Target, an antibiotic biosynthesis monooxygenase from Microbacterium sp. JB110 (possibly one domain of it): MLAITTRRPSSLAGCATRRDAAMADHGTAGVLTAVVTMTVKPDREEDYLAFVTGVMETVHREEPDVLLYVMHRHPQLPHTFVWVERYASRAALEAHSGSVHMAAAFQELPQFLTAPPEILELEQSLPA

Starting binder, a nanobody of 125 residues: QVQLVETGGGLVQTGGSLRLSCKASGRTSSIKVMGWFRQAPGKERDFVAKIYIIYNWPTYADSVKGRFTISRDNASNMVYLLMNNLKPEDTAVYYCAASRRQRSDLDEPEDYDYWGQGTQVTVSS

Predicted complex (target, then binder):
């Protein structure tokens, strides 16, 4: 790593003004959101919830570039759960999807589901 | 950019079997689903089978359920279509396809981003 970087803000623990911090947040244009819908077998819901609780805890503990990883019960559809996931970058999403713990989870998920998960990937188009 | 290359087509008698192969190369990490379509002369491309990559989850058109099996080899980026109990109506050009999207209803050609050049399967009576 170079001892001196350009005058551009960086992730190094440099001194940034409050406006520089806001500009760094504005640089989240590469943030990705995934909305994942899972329809669970009625007789496997309790097992599913226990399983994915463990997955969620592992992601929260081990993946700092996963900015949001939370599950919601669908308000109308029975046995249907919606995950909202946010990733700092395309690289963060790919690291998550390719991690050893997610590979293991992907192998186990089909036993609980009536269909493959629906995935909608979104790119942030406006500054937060 | 993803390239798909099919092999394994040919002539086979009614009741026979054939295995098609599709090798994916290039930026394959973006692929969520791989599948097979077929096009008989004068007809549109029809869905045959697909497999959801990360879940290893196959799905099939009703017309081929129980006769065709889609499978995948992670190590070689290969997807296979084993076709058993072939019938004259299975005669078509078979196309390998890949999609960067994951949805349960990826059964239309428009849902797929990458296509092979096709391999001919002819089932004789």
């Amino acid at each position: 790593m170079l001892a001196i970087t350009t005058r551009r803000p960086s992730s190094l623990a440099g001194c940034a003004t409050r406006r520089d911090a806001a500009m760094a947040d504005h640089g989240t244009a590469g943030v990705l959101t995934a909305v994942v819908t899972m329809t669970v077998k009625p007789d496997r819901e309790e097992d599913y919830l226990a399983f994915v609780t463990g997955v969620m805890e592992t992601v929260h503990r081990e993946e700092p570039d996963v900015l949001l990883y939370v599950m919601h019960r669908h308000p109308q559809l029975p046995h249907t759960f919606v995950w909202v996931e946010r990733y700092a970058s395309r690289a963060a999403l790919e690291a998550h999807s390719g991690s050893v713990h997610m590979a293991a989870a992907f192998q186990e998920l089909p036993q609980f589901l009536t269909a493959p998960p629906e995935i909608l990937e979104l790119e942030q188009s406006l500054p937060a | 950019q993803v390239q798909l290359v099919e092999t394994g087509g040919g002539l086979v008698q009614t009741g026979g079997s054939l295995r098609l192969s599709c090798k994916a190369s290039g930026r394959t990490s973006s692929i969520k689903v791989m599948g097979w379509f077929r096009q008989a002369p004068g007809k549109e491309r029809d869905f045959v089978a697909k497999i959801y990559i990360i879940y290893n989850w196959p799905t099939y058109a009703d017309s081929v359920k129980g006769r065709f099996t889609i499978s995948r080899d992670n190590a070689s980026n290969m997807v296979y279509l084993l076709m058993n109990n072939l019938k004259p109506e299975d005669t078509a050009v078979y196309y390998c396809a890949a999609s960067r999207r994951q949805r349960s209803d990826l059964d239309e050609p428009e849902d797929y981003d990458y296509w092979g050049q096709g391999t001919q399967v002819t089932v004789s009576s």

The site on the target took in helical residues Glu94, Ser97, Phe106 and Pro110, a loop from Leu113 to Pro117, and strand residues Glu118 and Ile119. Residues are numbered sequentially along each chain, without an antibody numbering scheme. Every structure and outcome here reflects a computed view of the interface, and none was measured at the bench.

At the start, the binder's CDR2 set Tyr52 against target Pro116, Ile54 against Phe106, Tyr55 against Phe106 and Pro117, and Trp57 against Pro110 and Leu113 through Pro116. In CDR3, Gln102 and Ser104 hydrogen-bonded along target residues 117 to 119. In CDR1, Lys32 formed a salt bridge with target Glu121. This was the first working design.

Trial 1 put tyrosine in place of Trp57 and serine in place of Gln102, and the predicted effect on binding was strongly unfavorable. The variant could not be placed reliably on the target. Trp57 had covered the target's loop, while Gln102 had hydrogen-bonded to the backbones of target Pro117 and Ile119 and leaned on Ile119. Both replacements were smaller and may have fallen short, but their effects could not be separated.

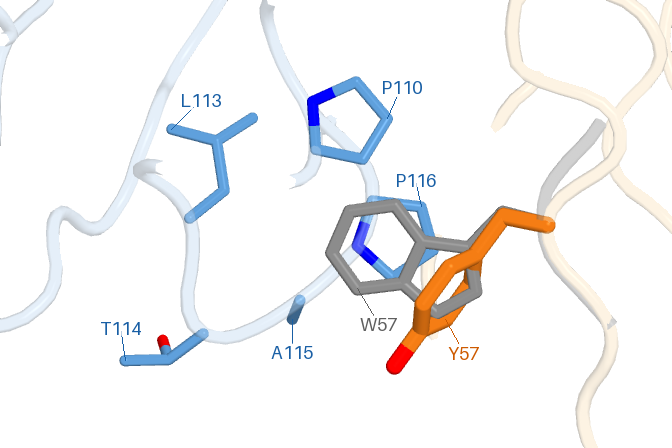
Tyrosine in place of Trp57, overlaid on the earlier pose near target Pro110 and Leu113 through Pro116, with the old side chain gray, the new one orange and target residues blue. In every panel, a dashed line is a polar contact in that particular model; the text follows the consensus of the predictions, so the two can differ.

With histidine in place of Trp57 and tryptophan in place of Gln102, the binder in trial 2 was predicted to bind far worse than the working design. Again no dependable pose emerged. Histidine offered the target's loop a smaller, more polar ring, and tryptophan brought bulk where a slim amide had met the target backbone. Either could have been responsible.

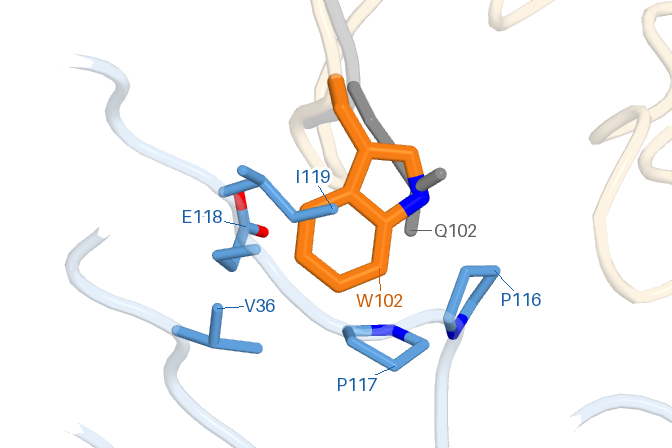
Tryptophan in place of Gln102, overlaid on the earlier pose near target Val36 and Pro116 through Ile119.

Trial 3 carried phenylalanine in place of Trp57, and the binder was expected to attach much less firmly. This mutation alone left the binding position uncertain. Phenylalanine kept the aromatic character, so the result suggested that the larger indole was needed to span the five target residues from Pro110 to the loop. That reading also fit the tyrosine and histidine variants.

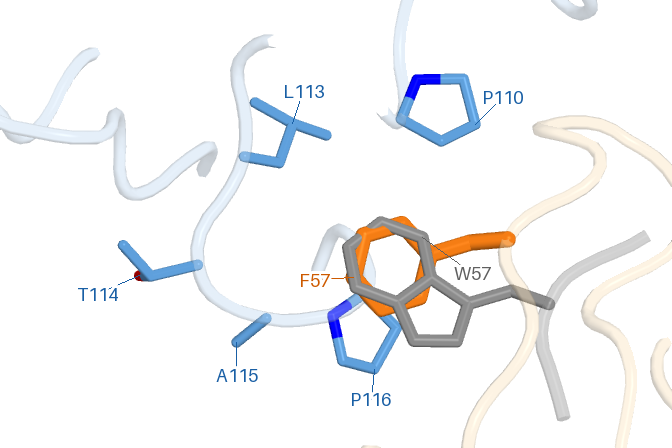
Phenylalanine in place of Trp57, with target Pro110 and Leu113 through Pro116.

For tryptophan in place of Gln102, tested alone in trial 4, predicted binding was lower. Like glutamine, tryptophan hydrogen-bonded to the backbone of target Pro117 and rested on Ile119, but the main-chain hydrogen bond to Ile119 was gone. The indole NH could plausibly stand in for the amide as a donor, while the bulkier ring may have kept the two backbones from pairing.

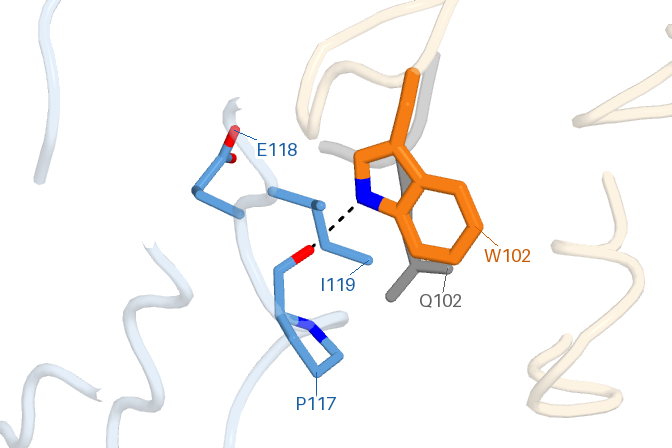
Tryptophan in place of Gln102, with target Pro117, Glu118 and Ile119.

Trial 5 evaluated phenylalanine in place of Gln102, and the computed verdict was strongly unfavorable. No credible complex was found. Unlike glutamine and tryptophan, phenylalanine had no side-chain donor for the carbonyl of target Pro117, which may explain why it fared worse than the larger ring.

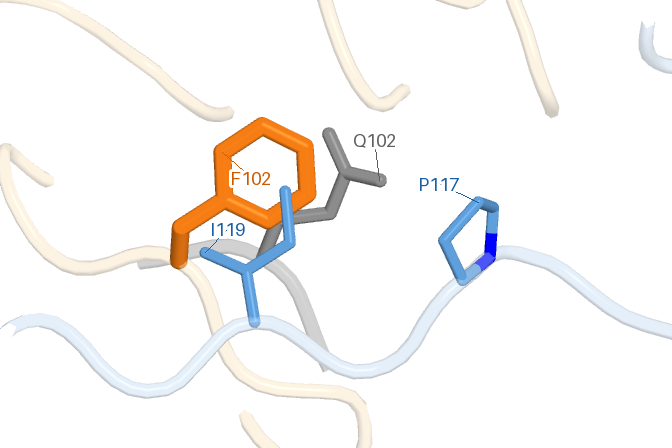
Phenylalanine in place of Gln102, with target Pro117 and Ile119.

Carrying leucine in place of Ile54, the binder in trial 6 was predicted to bind better than the working design. Both side chains lay against target Phe106, so the contacts did not explain the gain. Leucine branches one carbon farther from the backbone and may have settled more comfortably on the ring. The mutation was kept in the working design.

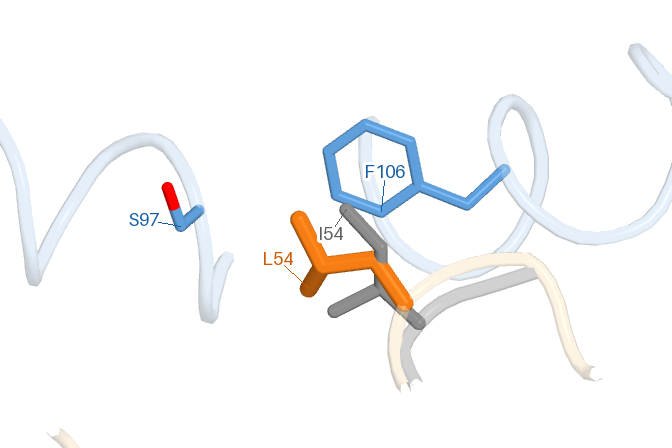
Leucine in place of Ile54, with target Ser97 and Phe106.

Trial 7 introduced leucine in place of Lys32 and valine in place of Tyr55, and the binder was expected to attach more firmly. The salt bridge to target Glu121 disappeared, and Leu32 only grazed target Ile119. In the working design, Tyr55 had touched target Phe106, Leu109, Pro110 and Pro117, whereas valine kept just Phe106 and Pro117. The gain thus came with fewer contacts. A compact side chain may have fitted this nonpolar patch better, but neither mutation was tested alone. Both were carried forward, giving a working design with Leu32, Leu54 and Val55.

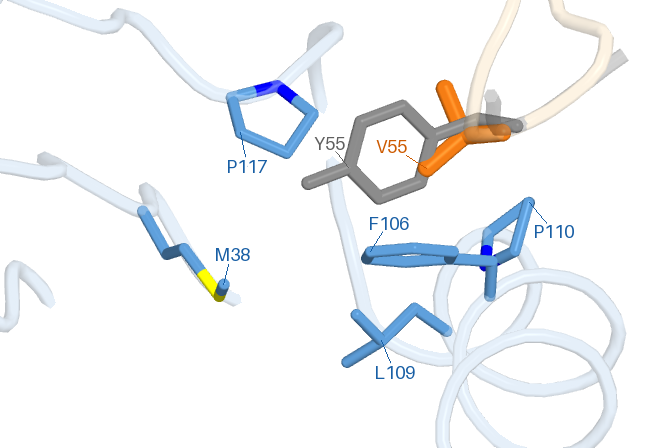
Valine in place of Tyr55, with target Met38, Phe106, Leu109, Pro110 and Pro117.

For glycine in place of Tyr52, in trial 8, predicted binding was much lower. Tyrosine had lain against target Pro116, a common pairing of an aromatic face with a proline ring, and glycine made no lasting contact. The binder shifted, bringing Val55 onto target Pro110 and breaking the hydrogen bond from Gln102 to the Pro117 backbone. Tyr52 therefore seemed to help hold CDR3 in position as well.

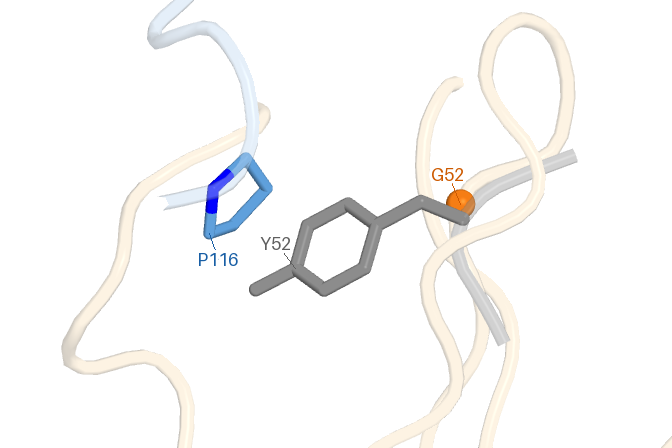
Glycine in place of Tyr52, with target Pro116.

Trial 9 combined glycine in place of Ser29 with arginine in place of Tyr52, and the effect on binding was computed to be very unfavorable. The pose could not be established. In the working design, binder Ser29 had touched and hydrogen-bonded to target Glu94, and glycine had no hydroxyl to do so. Arginine put a flexible, charged chain where a ring had met target Pro116. That loss was consistent with trial 8, although the blame could not be divided.

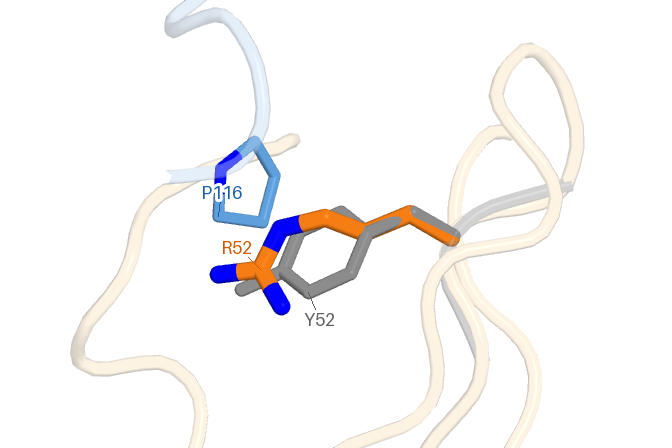
Arginine in place of Tyr52, overlaid on the earlier pose near target Pro116.

With phenylalanine in place of Leu54 and glycine in place of Arg103, the binder in trial 10 was predicted to bind far worse than the working design. Phe54 reached target Ser97 as well as Phe106. Arg103 had only brushed target Glu118, and glycine brushed Pro117 and Glu118. The binder moved, so that Val55 traded target Phe106 for Pro110 and Ser104 lost its hydrogen bond to Glu118. The larger ring may have pushed CDR2 aside, or glycine may have loosened CDR3.

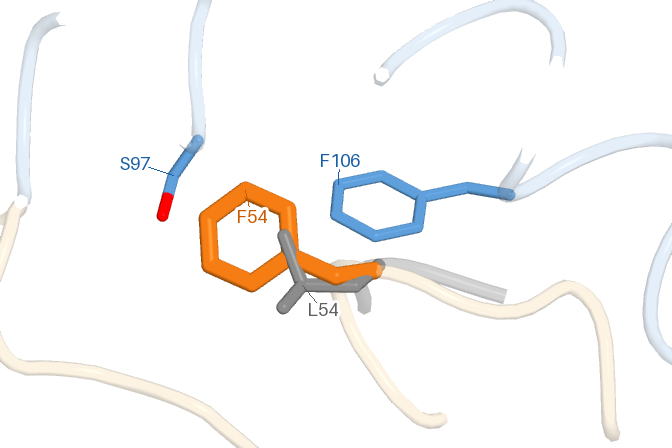
Phenylalanine in place of Leu54, with target Ser97 and Phe106.

Trial 11 carried glutamate in place of Ser29 and tyrosine in place of Ser104, and attachment was expected to be much less firm. Each serine had hydrogen-bonded to a target glutamate. Now Glu29 held a negative charge near target Glu94, and Tyr104 rested on Glu118 without the hydrogen bond. The pose changed, and Val55 came off target Phe106. Charge repulsion and added bulk were both plausible causes.

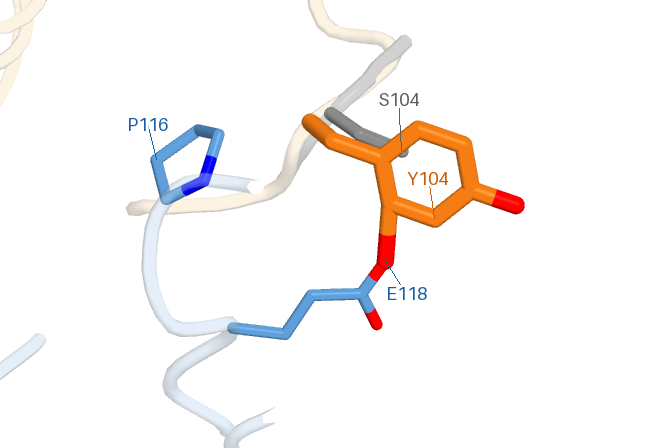
Tyrosine in place of Ser104, with target Pro116 and Glu118.

For alanine in place of Val55, in trial 12, computed binding fell sharply. Valine had sat against target Phe106 and Pro117, while alanine only skimmed Phe106 and Pro110. The position had accepted a residue smaller than tyrosine, but a lone methyl group was apparently too little to fill the space.

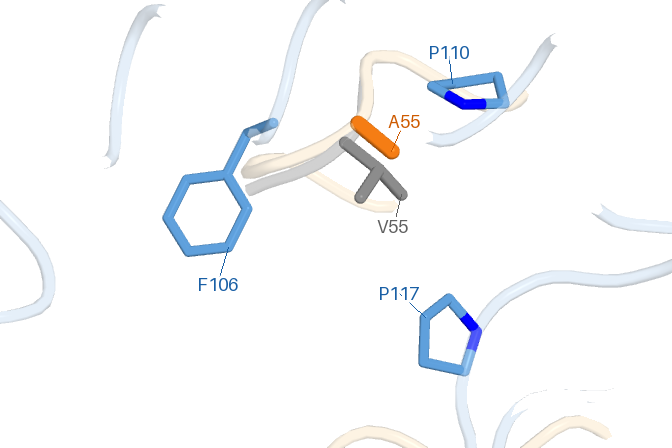
Alanine in place of Val55, with target Phe106, Pro110 and Pro117.

Trial 13 evaluated phenylalanine in place of Arg103, and the predicted effect was about neutral. The ring lay against target Glu118, which arginine had hardly reached, and the pose shifted. Arginine had formed no salt bridge there, so removing its charge probably cost little, and the added contact brought no evident benefit. The working design kept Arg103.

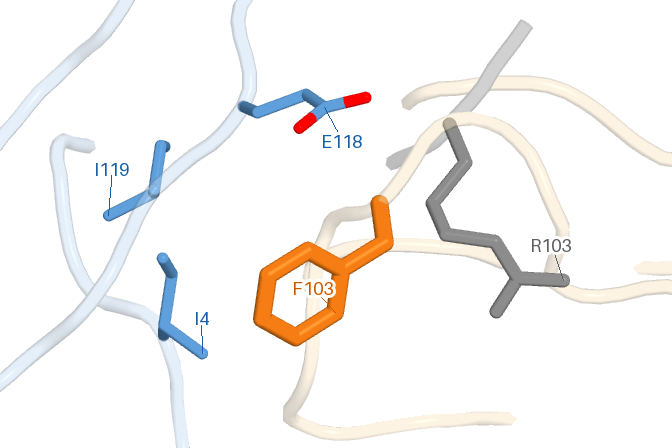
Phenylalanine in place of Arg103, with target Ile4, Glu118 and Ile119.

Carrying leucine in place of Gln102, the binder in trial 14 was predicted to bind far worse than the working design. It had no convincing placement on the target. Glutamine had both touched and hydrogen-bonded to target Pro117 and Ile119. Leucine was similar in size but could not donate a side-chain hydrogen bond, which strengthened the inference that this position needed a donor.

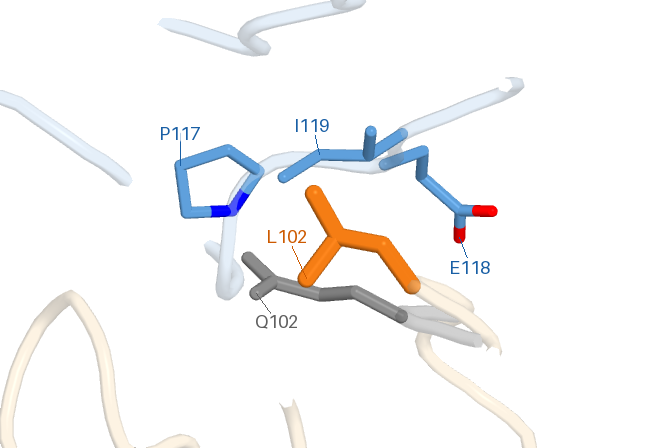
Leucine in place of Gln102, overlaid on the earlier pose near target Pro117, Glu118 and Ile119.

Trial 15 put valine in place of Ser29 and isoleucine in place of Arg103, and the binder was expected to attach about as firmly as before. Val29 stayed against target Glu94 without the hydrogen bond, and Ile103 made only glancing contact with target Glu118 and Ile119. Unless the two effects canceled, neither the serine hydroxyl nor the arginine charge contributed much. Neither mutation was carried forward.

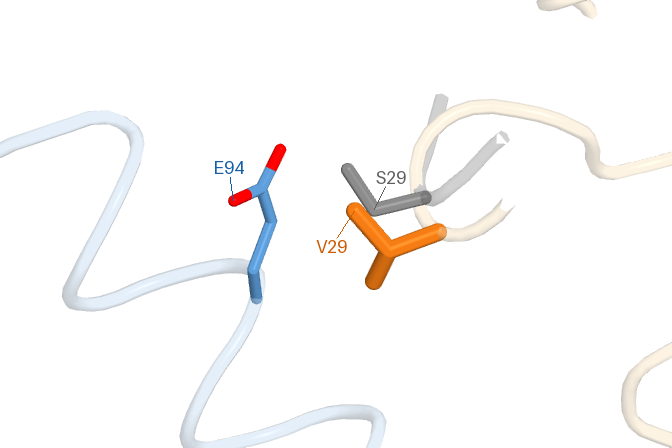
Valine in place of Ser29, with target Glu94.

For tyrosine in place of Trp57 together with isoleucine in place of Gln102, in trial 16, predicted binding was far lower. No trustworthy pose was obtained. The pair shrank the ring that had covered target Pro110 and the loop, and removed the donor facing the Pro117 backbone. Similar changes had each been damaging alone, so both may have contributed.

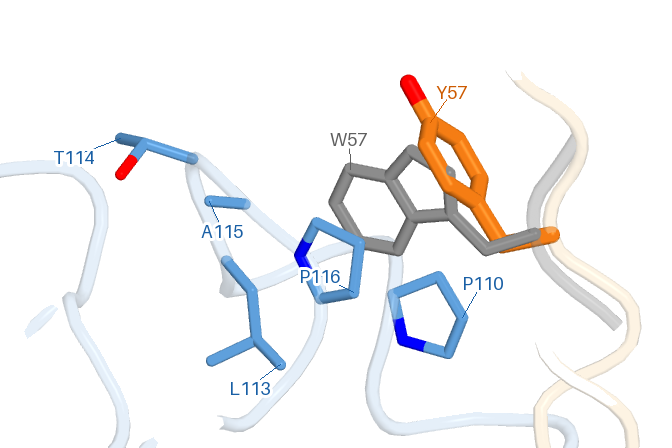
Tyrosine in place of Trp57, overlaid on the earlier pose near target Pro110 and Leu113 through Pro116.

The best design overall came from trial 7, with leucine in place of Lys32, leucine in place of Ile54 and valine in place of Tyr55. It was predicted to bind far better than the starting nanobody, and its interface was modelled with confidence.

Final binder: QVQLVETGGGLVQTGGSLRLSCKASGRTSSILVMGWFRQAPGKERDFVAKIYILVNWPTYADSVKGRFTISRDNASNMVYLLMNNLKPEDTAVYYCAASRRQRSDLDEPEDYDYWGQGTQVTVSS

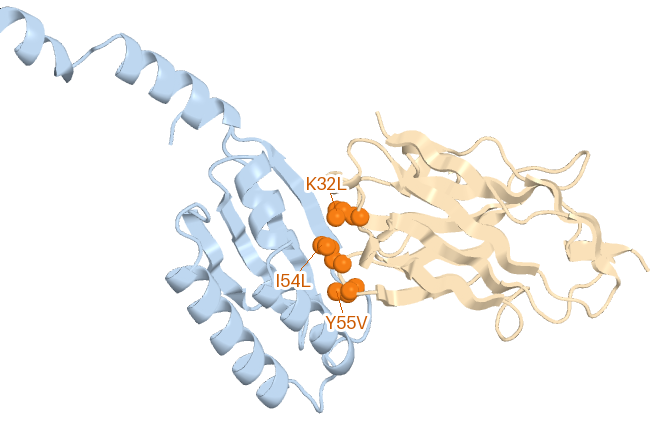
The whole final complex, with the target pale blue, the binder pale orange and the side chains that differ from the start as orange spheres.

Against this target, the predictions favored a binder that covered the proline-rich nonpolar surface with CDR2 and hydrogen-bonded to the adjoining strand with CDR3. They called for tryptophan at binder position 57, over target Pro110 and Leu113 through Pro116, and tyrosine at 52, against Pro116. Around target Phe106 they preferred medium aliphatic side chains, leucine at 54 and valine at 55. At 102 they favored glutamine, a slim donor long enough to reach the Pro117 backbone while its main chain paired with Ile119. Serine at 104 suited target Glu118, although it was never changed alone. Binder positions 29 and 103 appeared more tolerant, and the salt bridge from position 32 could be given up alongside the change at 55.

The predictions argued against smaller rings at 57, glycine at 52, alanine at 55 and side chains without a donor at 102. On the weaker evidence of paired mutations, they also disfavored bulky rings at 54 and 104, glycine at 29 and 103, arginine at 52, and a negative charge beside target Glu94.